Designing a nanobody against ribosomal protein bS6

The site on small ribosomal subunit protein bS6 from Bacillota poses a problem of mixed chemistry. Its β-strands and adjoining loops present carboxylates and basic side chains beside aliphatic and aromatic ones, so a binder has to cover nonpolar surface while accommodating the charges around it. The binder here is a nanobody of 112 residues.

Target sequence, possibly a single domain: MRNYELLYIVKPTLDDEAREATLNKIKDIITSANGEVGEVDVWGSRKLAYPIQKFRDGVYTLVNFKADVDFPKELDRRLKIAEDVIRHVIVAQDEK

Starting nanobody: EVQLVESGGGLVQAGGSLRLSCVASGITEPLKAMAWYRQPPGNERDWVATIIRSWTKYADSVKGRFTVSRDNAKNTLYLQMNSLEPEDTATYYCWDMKRDIWGQGTLVTVSS

The predicted pose of the binder on its target:
């Protein structure tokens, strides 16, 4: 089990309910793979780090989680096809 | 109050190199998610590079020439720019993504 951070961005047009549903789906993906969801930090609306899909803004959320080293590849695949997620990145944390 | 200050810009000939710095002050947590943008004269801000912990990504136009890095001890973000071209002429800005703050920019002029 390693520590990871997921930063994902959803469409700015989603309402609060749709954004929460997306977060809950992500949590379920992690826990279904025997991962552990840690801190969830909603950053809010920001400009996109780069202009993809013609959106200028998005709602950023950071999710800390623990999982097996093979799992981030599956999470990446699931997020690439998620309709409401316009960008994501998964980064392994350094252990201390 | 958190502030970002860019420096290291200037006039350089094509093929040259510059290293830009972005120093954060007033922070209580380490820099985590940062980006470089640039605004060419008369144009919109364009994305250059992003760094999140050890993860980095670059715009195609700068890949292989620019390197983003961070010095946590100095709360400083760097952009090493090599093989500069006239089209790299712009004001370069750093962006703290979590805090949603921008620096004031540093001008880079690349002459042919």
């Amino acid at each position: 089990m390693r520590n990871y951070e997921l930063l994902y961005i959803v469409k700015p047009t989603l309402d609060d309910e749709a954004r929460e549903a997306t977060l809950n789906k992500i949590k379920d993906i992690i826990t279904s793979a025997n991962g552990e969801v840690g801190e969830v930090d909603v950053w809010g609306s920001r400009k996109l780090a780069y202009p993809i899909q013609k959106f200028r803004d998005g709602v950023y959320t950071l999710v800390n989680f623990k999982a097996d080293v093979d799992f981030p590849k599956e999470l990446d695949r699931r997020l690439k096809i998620a309709e409401d997620v316009i960008r994501h990145v998964i980064v392994a944390q350094d252990e201390k | 109050e958190v502030q970002l200050v860019e420096s290291g810009g200037g006039l350089v000939q094509a093929g040259g190199s510059l290293r830009l710095s972005c120093v954060a002050s007033g922070i209580t947590e380490p820099l985590k998610a940062m980006a470089w943008y640039r605004q060419p004269p008369g144009n919109e801000r364009d994305w250059v590079a992003t760094i999140i912990r050890s993860w980095t990504k670059y715009a195609d136009s700068v890949k292989g020439r620019f390197t983003v890095s961070r010095d946590n001890a100095k709360n400083t973000l760097y952009l090493q720019m090599n093989s500069l071209e006239p089209e790299d002429t712009a004001t370069y800005y750093c962006w703290d993504m979590k805090r949603d703050i921008w620096g004031q920019g540093t001008l880079v002029t690349v002459s042919s």

Numbering runs sequentially along each chain and follows no antibody scheme. Every structure, and every gain, loss or tie described here, is a computational estimate and not a measurement.

Initially, the binder's Lys32 (CDR1) and Arg53 (CDR2) form salt bridges with target Glu5, while its CDR3 lies along target Trp43 and Arg46. Each variant is built from and compared with the reference, the best design up to that point.

1. Ala33→His in CDR1, with Arg53→Ile and Trp55→Leu in CDR2, is favored by the calculation and becomes the reference. Where alanine reached only target Trp43, histidine also meets Leu62 and hydrogen-bonds to Glu5. The binder's Ile53 stays against target Glu5 and Val91 but lets go of Gln93, and its Leu55 covers target Val89 and Val91 as tryptophan did. The salt bridges from binder positions 32 and 53 disappear, which suggests that a hydrogen bond and close nonpolar fit can serve in their place, although no single replacement can be credited.

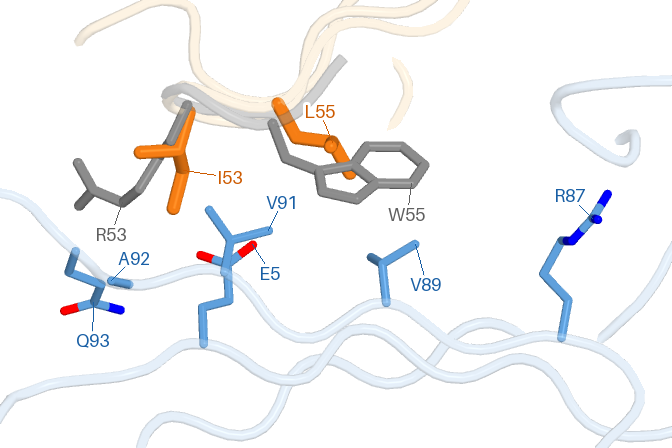
Arg53→Ile and Trp55→Leu near target Glu5, Val89, Val91 and Gln93, with old side chains gray, new ones orange and target residues blue. Only one of the repeated predictions is pictured each time, with dashes for its possible hydrogen bonds; the description keeps to bonds found in a majority of the models.

2. The calculation strongly disfavors His33→Trp, Ile53→Val and Leu55→Asn. The indole rests against target Leu7, Trp43 and Leu62 but makes no hydrogen bond to Glu5. Valine retains only target Val91, which the polar asparagine merely grazes. The binder's Lys32 regains Glu5 and its Ile52 meets target Val89, while its Lys98 loses target Asp41. The missing hydrogen bond and thinner cover over the valines may both contribute.

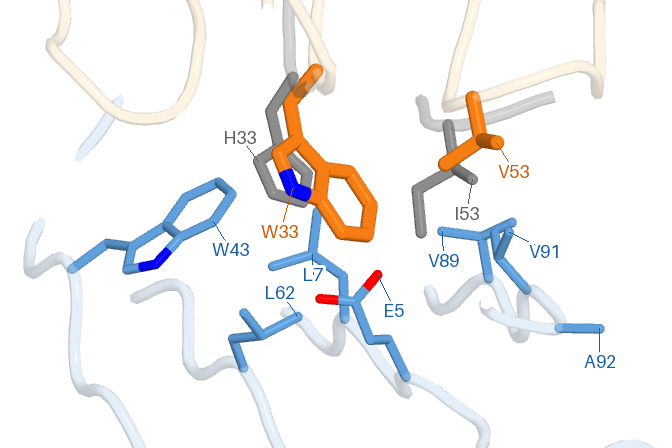
His33→Trp and Ile53→Val beside target Glu5, Leu7, Trp43, Leu62 and Val91.

3. His33→Ala with Lys57→Phe in CDR2 is also strongly disfavored. Alanine keeps target Trp43 but gives up Glu5 and Leu62. The binder's Lys57, which in the reference lies against target Tyr50 and hydrogen-bonds to it, gives way to a ring with no lasting partner. Binder Lys32 again pairs with Glu5, and binder Met97 gains target Tyr60, but these evidently do not compensate.

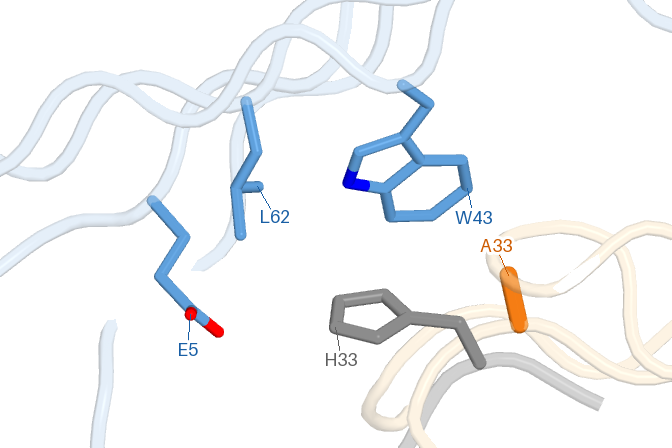
His33→Ala facing target Glu5, Trp43 and Leu62.

4. Lys57→Thr with Arg99→Tyr in CDR3 leaves the calculation essentially indifferent, and the reference stands. Threonine loses target Tyr50, and tyrosine only brushes target Arg46, as arginine did. The Tyr50 contact thus looks dispensable, which points toward histidine as the costly loss in variant 3. The binder's Trp95 also leaves target Lys47 and its Lys98 loses the Asp41 salt bridge; the contacts do not explain why this carries no net penalty.

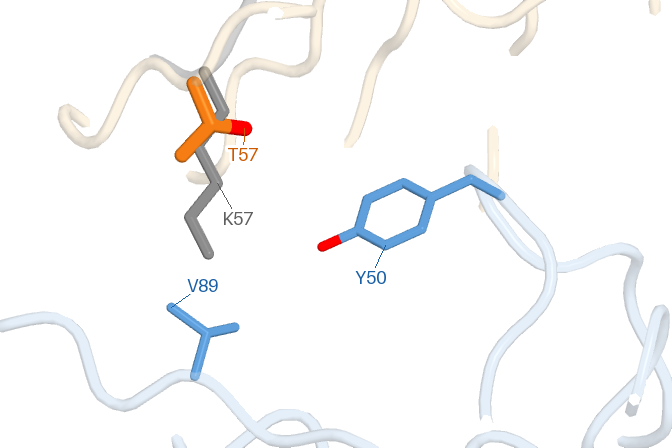
Lys57→Thr near target Tyr50 and Val89.

5. Combining His33→Ala with Ile52→Val and Ser54→Thr in CDR2 is heavily disfavored by the calculation. The nanobody can no longer be placed reliably, so there are no new contacts to read. In the reference, binder residues 52 and 54 only skim the surface around target Val91, whereas His33 engages target Glu5, Trp43 and Leu62. Its removal is again the likeliest cause, though it is not isolated.

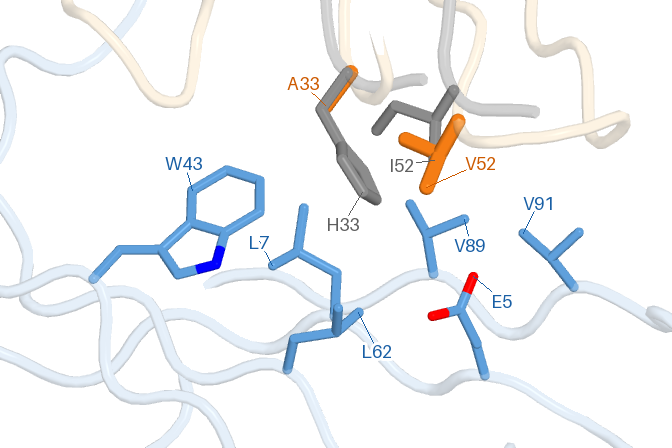
His33→Ala and Ile52→Val with target Glu5, Leu7, Trp43, Leu62, Val89 and Val91.

6. The pair Ile52→Leu and Ile53→Phe is disfavored. Leucine turns a glancing approach into a real contact with target Val89, but the binder's Leu55 loses that same valine. Phenylalanine keeps target Val91 and trades Glu5 for Gln93. Contact is redistributed more than added, and the compact isoleucine may fit better between Glu5 and Val91.

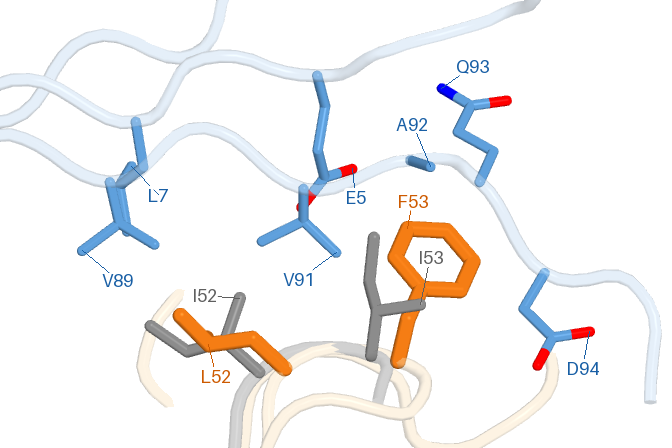
Ile52→Leu and Ile53→Phe against target Glu5, Val89, Val91 and Gln93.

7. In CDR3, Trp95→Phe and Lys98→Ser are strongly disfavored, leaving no dependable model of the complex. In the reference, the binder's Trp95 leans on target Arg46 and Lys47. Its Lys98 lies along target Trp43, pairs with Asp41 and makes a backbone hydrogen bond to Arg46. Serine has neither the reach nor the charge for that side-chain role, but the smaller ring at 95 may share responsibility.

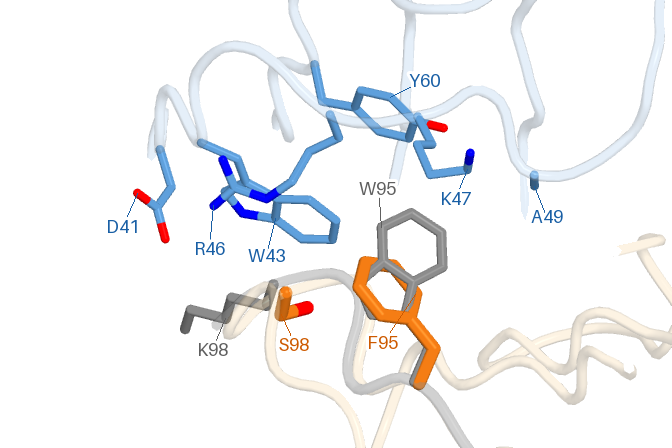
Lys98→Ser and Trp95→Phe, laid onto the reference pose, near target Asp41, Trp43, Arg46 and Lys47.

8. Ile53→Arg, Leu55→Lys and Lys98→Glu together are disfavored by a wide margin, again without a trustworthy binding geometry. Judging from the reference, glutamate would face the like charge of target Asp41, and lysine would bring a charge onto target Val89 and Val91. Arginine at 53 was accommodated in the starting design, so the other replacements seem the likelier culprits.

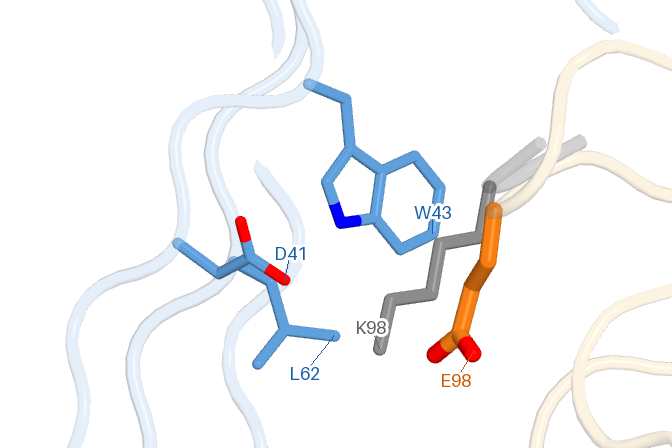
Lys98→Glu, superposed on the reference pose, with target Asp41, Trp43 and Leu62.

9. The calculation disfavors Met97→Leu with Lys98→Met. Both CDR3 positions keep their backbone hydrogen bonds to target Arg46, and the new methionine still lies along target Trp43. It cannot form the Asp41 salt bridge, however, and the binder's Ile52 settling onto target Val89 does not make up the difference. The lost charge is a plausible cause, with the caution that variant 4 lost this bridge at no net cost while retaining lysine.

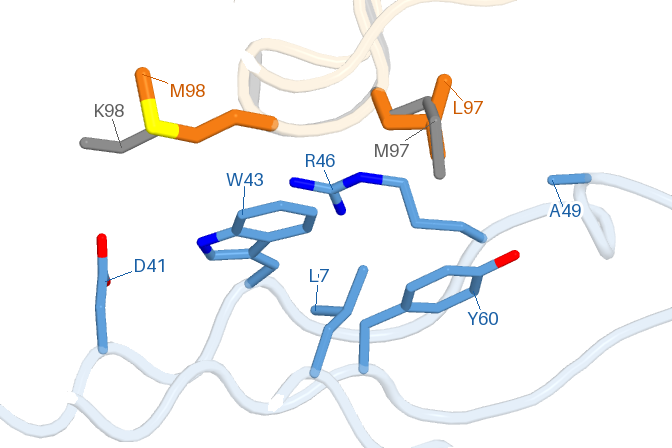
Lys98→Met and Met97→Leu among target Asp41, Trp43, Arg46 and Tyr60.

10. His33→Phe, Trp95→Tyr and Arg99→Lys are disfavored as a set. Phenylalanine preserves the contacts with target Trp43 and Leu62 but cannot hydrogen-bond to Glu5. Tyrosine loses target Lys47 and scarcely reaches Arg46, while Lys99 loses even arginine's faint touch there. Elsewhere in the binder, Lys32 recovers Glu5 and Ile52 gains target Val89, but Tyr37 loses its hydrogen bond to the target Leu48 backbone and Lys57 approaches the like-charged target Arg87. A ring alone seems insufficient at 33, though the causes are entangled.

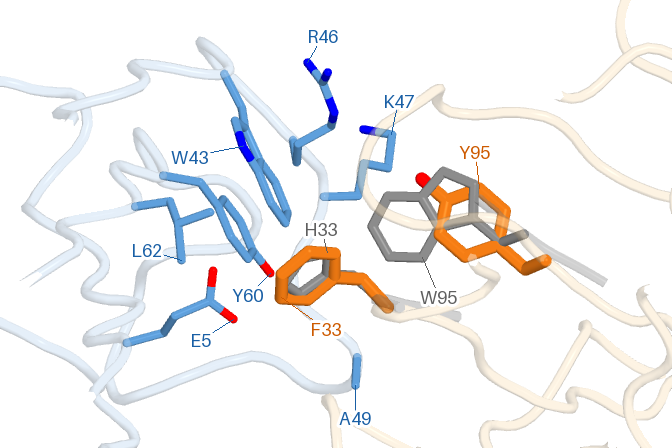
His33→Phe and Trp95→Tyr beside target Glu5, Trp43, Arg46, Lys47 and Leu62.

11. Lys57→Phe with Lys98→Arg is favored by the calculation, and both replacements enter the reference. Arginine keeps lysine's interactions with target Asp41, Trp43 and Arg46, and its broad guanidinium adds a salt bridge to target Glu39. Phenylalanine leaves target Tyr50 for Val89, which the binder's Leu55 relinquishes. The added ion pair is an attractive explanation, but the ring may help too. Its presence here strengthens the case that variant 3 suffered from losing His33.

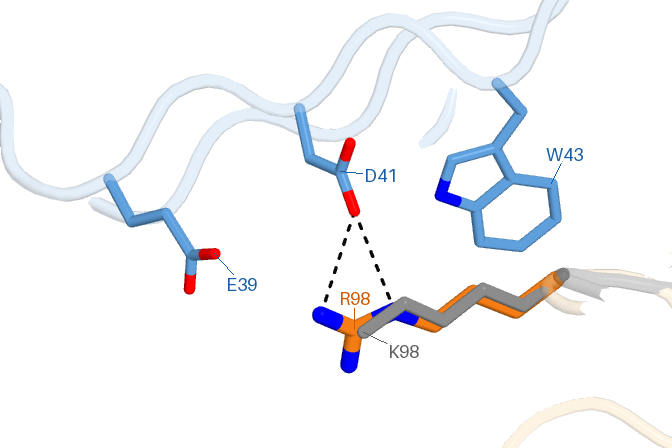
Lys98→Arg with target Glu39, Asp41 and Trp43.

12. Phe57→Leu and Arg98→Leu are strongly disfavored. The binder's Leu98 retains target Trp43 and the backbone hydrogen bond to Arg46, but leaves Glu39 and Asp41 without their positive partner. Its Leu57 falls away from target Val89, which its Leu55 takes back. Since that valine remains covered, the lost salt bridges probably matter more.

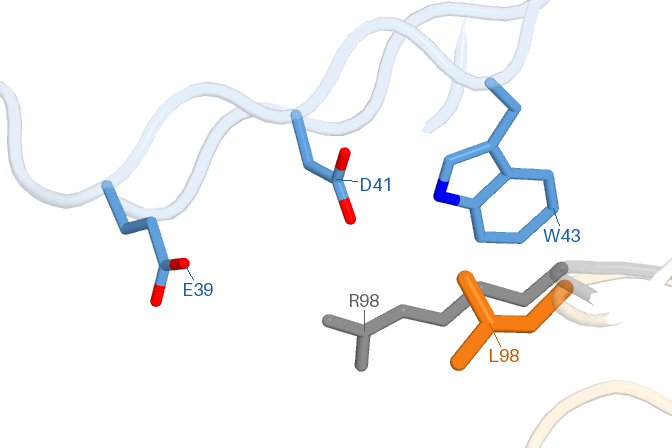
Arg98→Leu opposite target Glu39, Asp41 and Trp43.

13. The calculation disfavors Ser54→Tyr with Leu55→Ile in CDR2. Serine hardly reached target Val91, whereas tyrosine rests on it and hydrogen-bonds to the backbone of target Ala92. Isoleucine keeps leucine's contact with Val91. The interface looks richer, so the contacts do not account for this result.

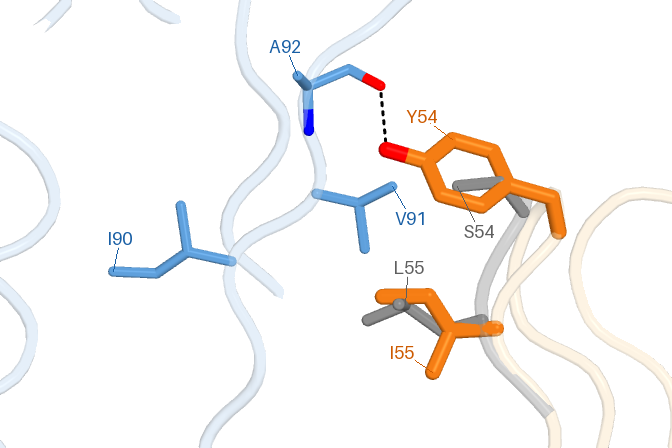
Ser54→Tyr and Leu55→Ile along target Ile90, Val91 and Ala92.

14. His33→Trp with Arg98→Tyr is sharply disfavored. Tryptophan contacts target Trp43 and Leu62 but abandons Glu5, which pairs once more with the binder's Lys32. Tyrosine preserves the interactions with target Trp43 and Arg46, yet offers only a neutral hydrogen bond to Asp41 in place of the salt bridges to Glu39 and Asp41. Aromatic bulk appears a poor substitute for well-matched polar groups.

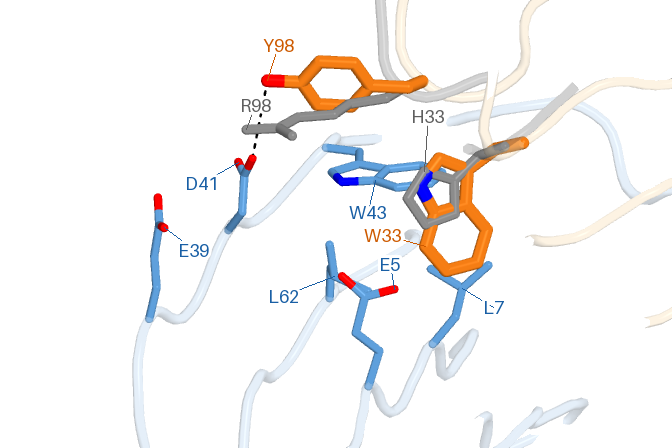
Arg98→Tyr and His33→Trp near target Glu5, Glu39, Asp41, Trp43 and Leu62.

15. In CDR1, Pro30→Ser and Lys32→Tyr are favored by the calculation and carried into the reference. The binder's Lys32 was only grazing target Gln93, whereas tyrosine lies against target Lys96. An aromatic face suits a lysine's methylene chain, and the replacement removes a positive charge near it. Neither proline nor serine at 30 holds a persistent contact, so any contribution there is presumably indirect.

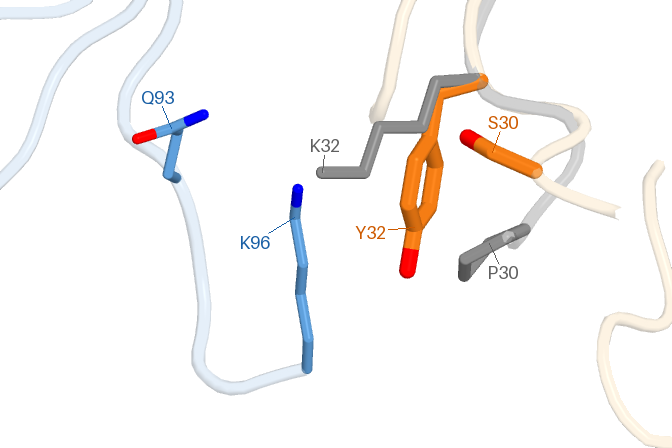
Lys32→Tyr and Pro30→Ser near target Gln93 and Lys96.

16. Tyr32→Lys with Arg98→Gln is disfavored. The restored lysine loses target Lys96 and finds no stable partner. Glutamine keeps target Trp43 and the backbone hydrogen bond to Arg46, but only hydrogen-bonds to Asp41 and loses Glu39. As with tyrosine at 98, a neutral donor seems not to match a cation, although the change at 32 may also cost something.

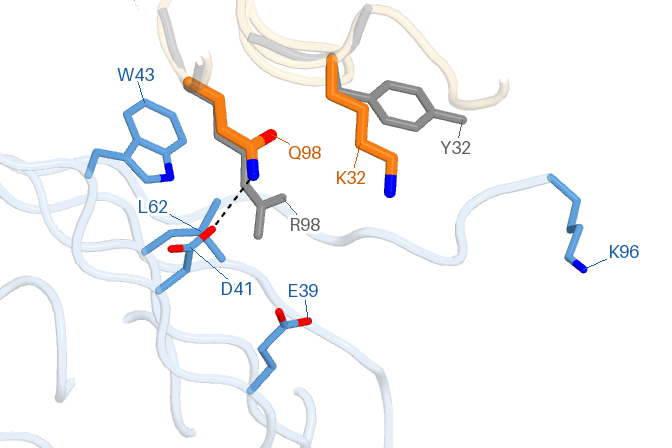
Arg98→Gln and Tyr32→Lys with target Glu39, Asp41, Trp43 and Lys96.

Variant 15 is the best overall, strongly favored over the start and with a confidently predicted interface. It carries Pro30→Ser, Lys32→Tyr, Ala33→His, Arg53→Ile, Trp55→Leu, Lys57→Phe and Lys98→Arg.

Final nanobody: EVQLVESGGGLVQAGGSLRLSCVASGITESLYHMAWYRQPPGNERDWVATIIISLTFYADSVKGRFTVSRDNAKNTLYLQMNSLEPEDTATYYCWDMRRDIWGQGTLVTVSS

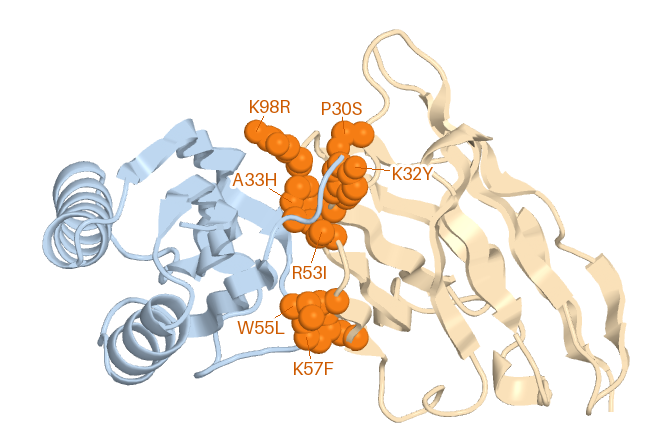
The final complex, with the target pale blue, the binder pale orange and side chains that differ from the start as orange spheres.

For this target, the predictions favor precisely placed polar groups surrounded by nonpolar contact. Binder position 33 does best with histidine, which hydrogen-bonds to target Glu5 while fitting against Trp43 and Leu62. Position 98 does best with a long cation, preferably arginine, lying across target Trp43 to reach Glu39 and Asp41. Hydrophobic binder residues Ile52, Ile53, Leu55 and Phe57 cover target Val89 and Val91, and binder Tyr32 meets target Lys96. Target Arg46 takes backbone hydrogen bonds from binder residues 97 and 98 and is flanked by binder Trp95 and Asp100. In the framework, Trp47 rests on target Ala49 and Tyr50, and Glu44 pairs with target Arg56.

The predictions argue against alanine or larger aromatics at binder position 33, neutral or acidic residues at 98, polar residues at 55 and smaller rings at 95. Extra bulk at 53 or 54 is not rewarded either, even when it adds contacts. Because replacements always come in groups, these preferences are inferences, firmest at 33 and 98, where the pattern recurs.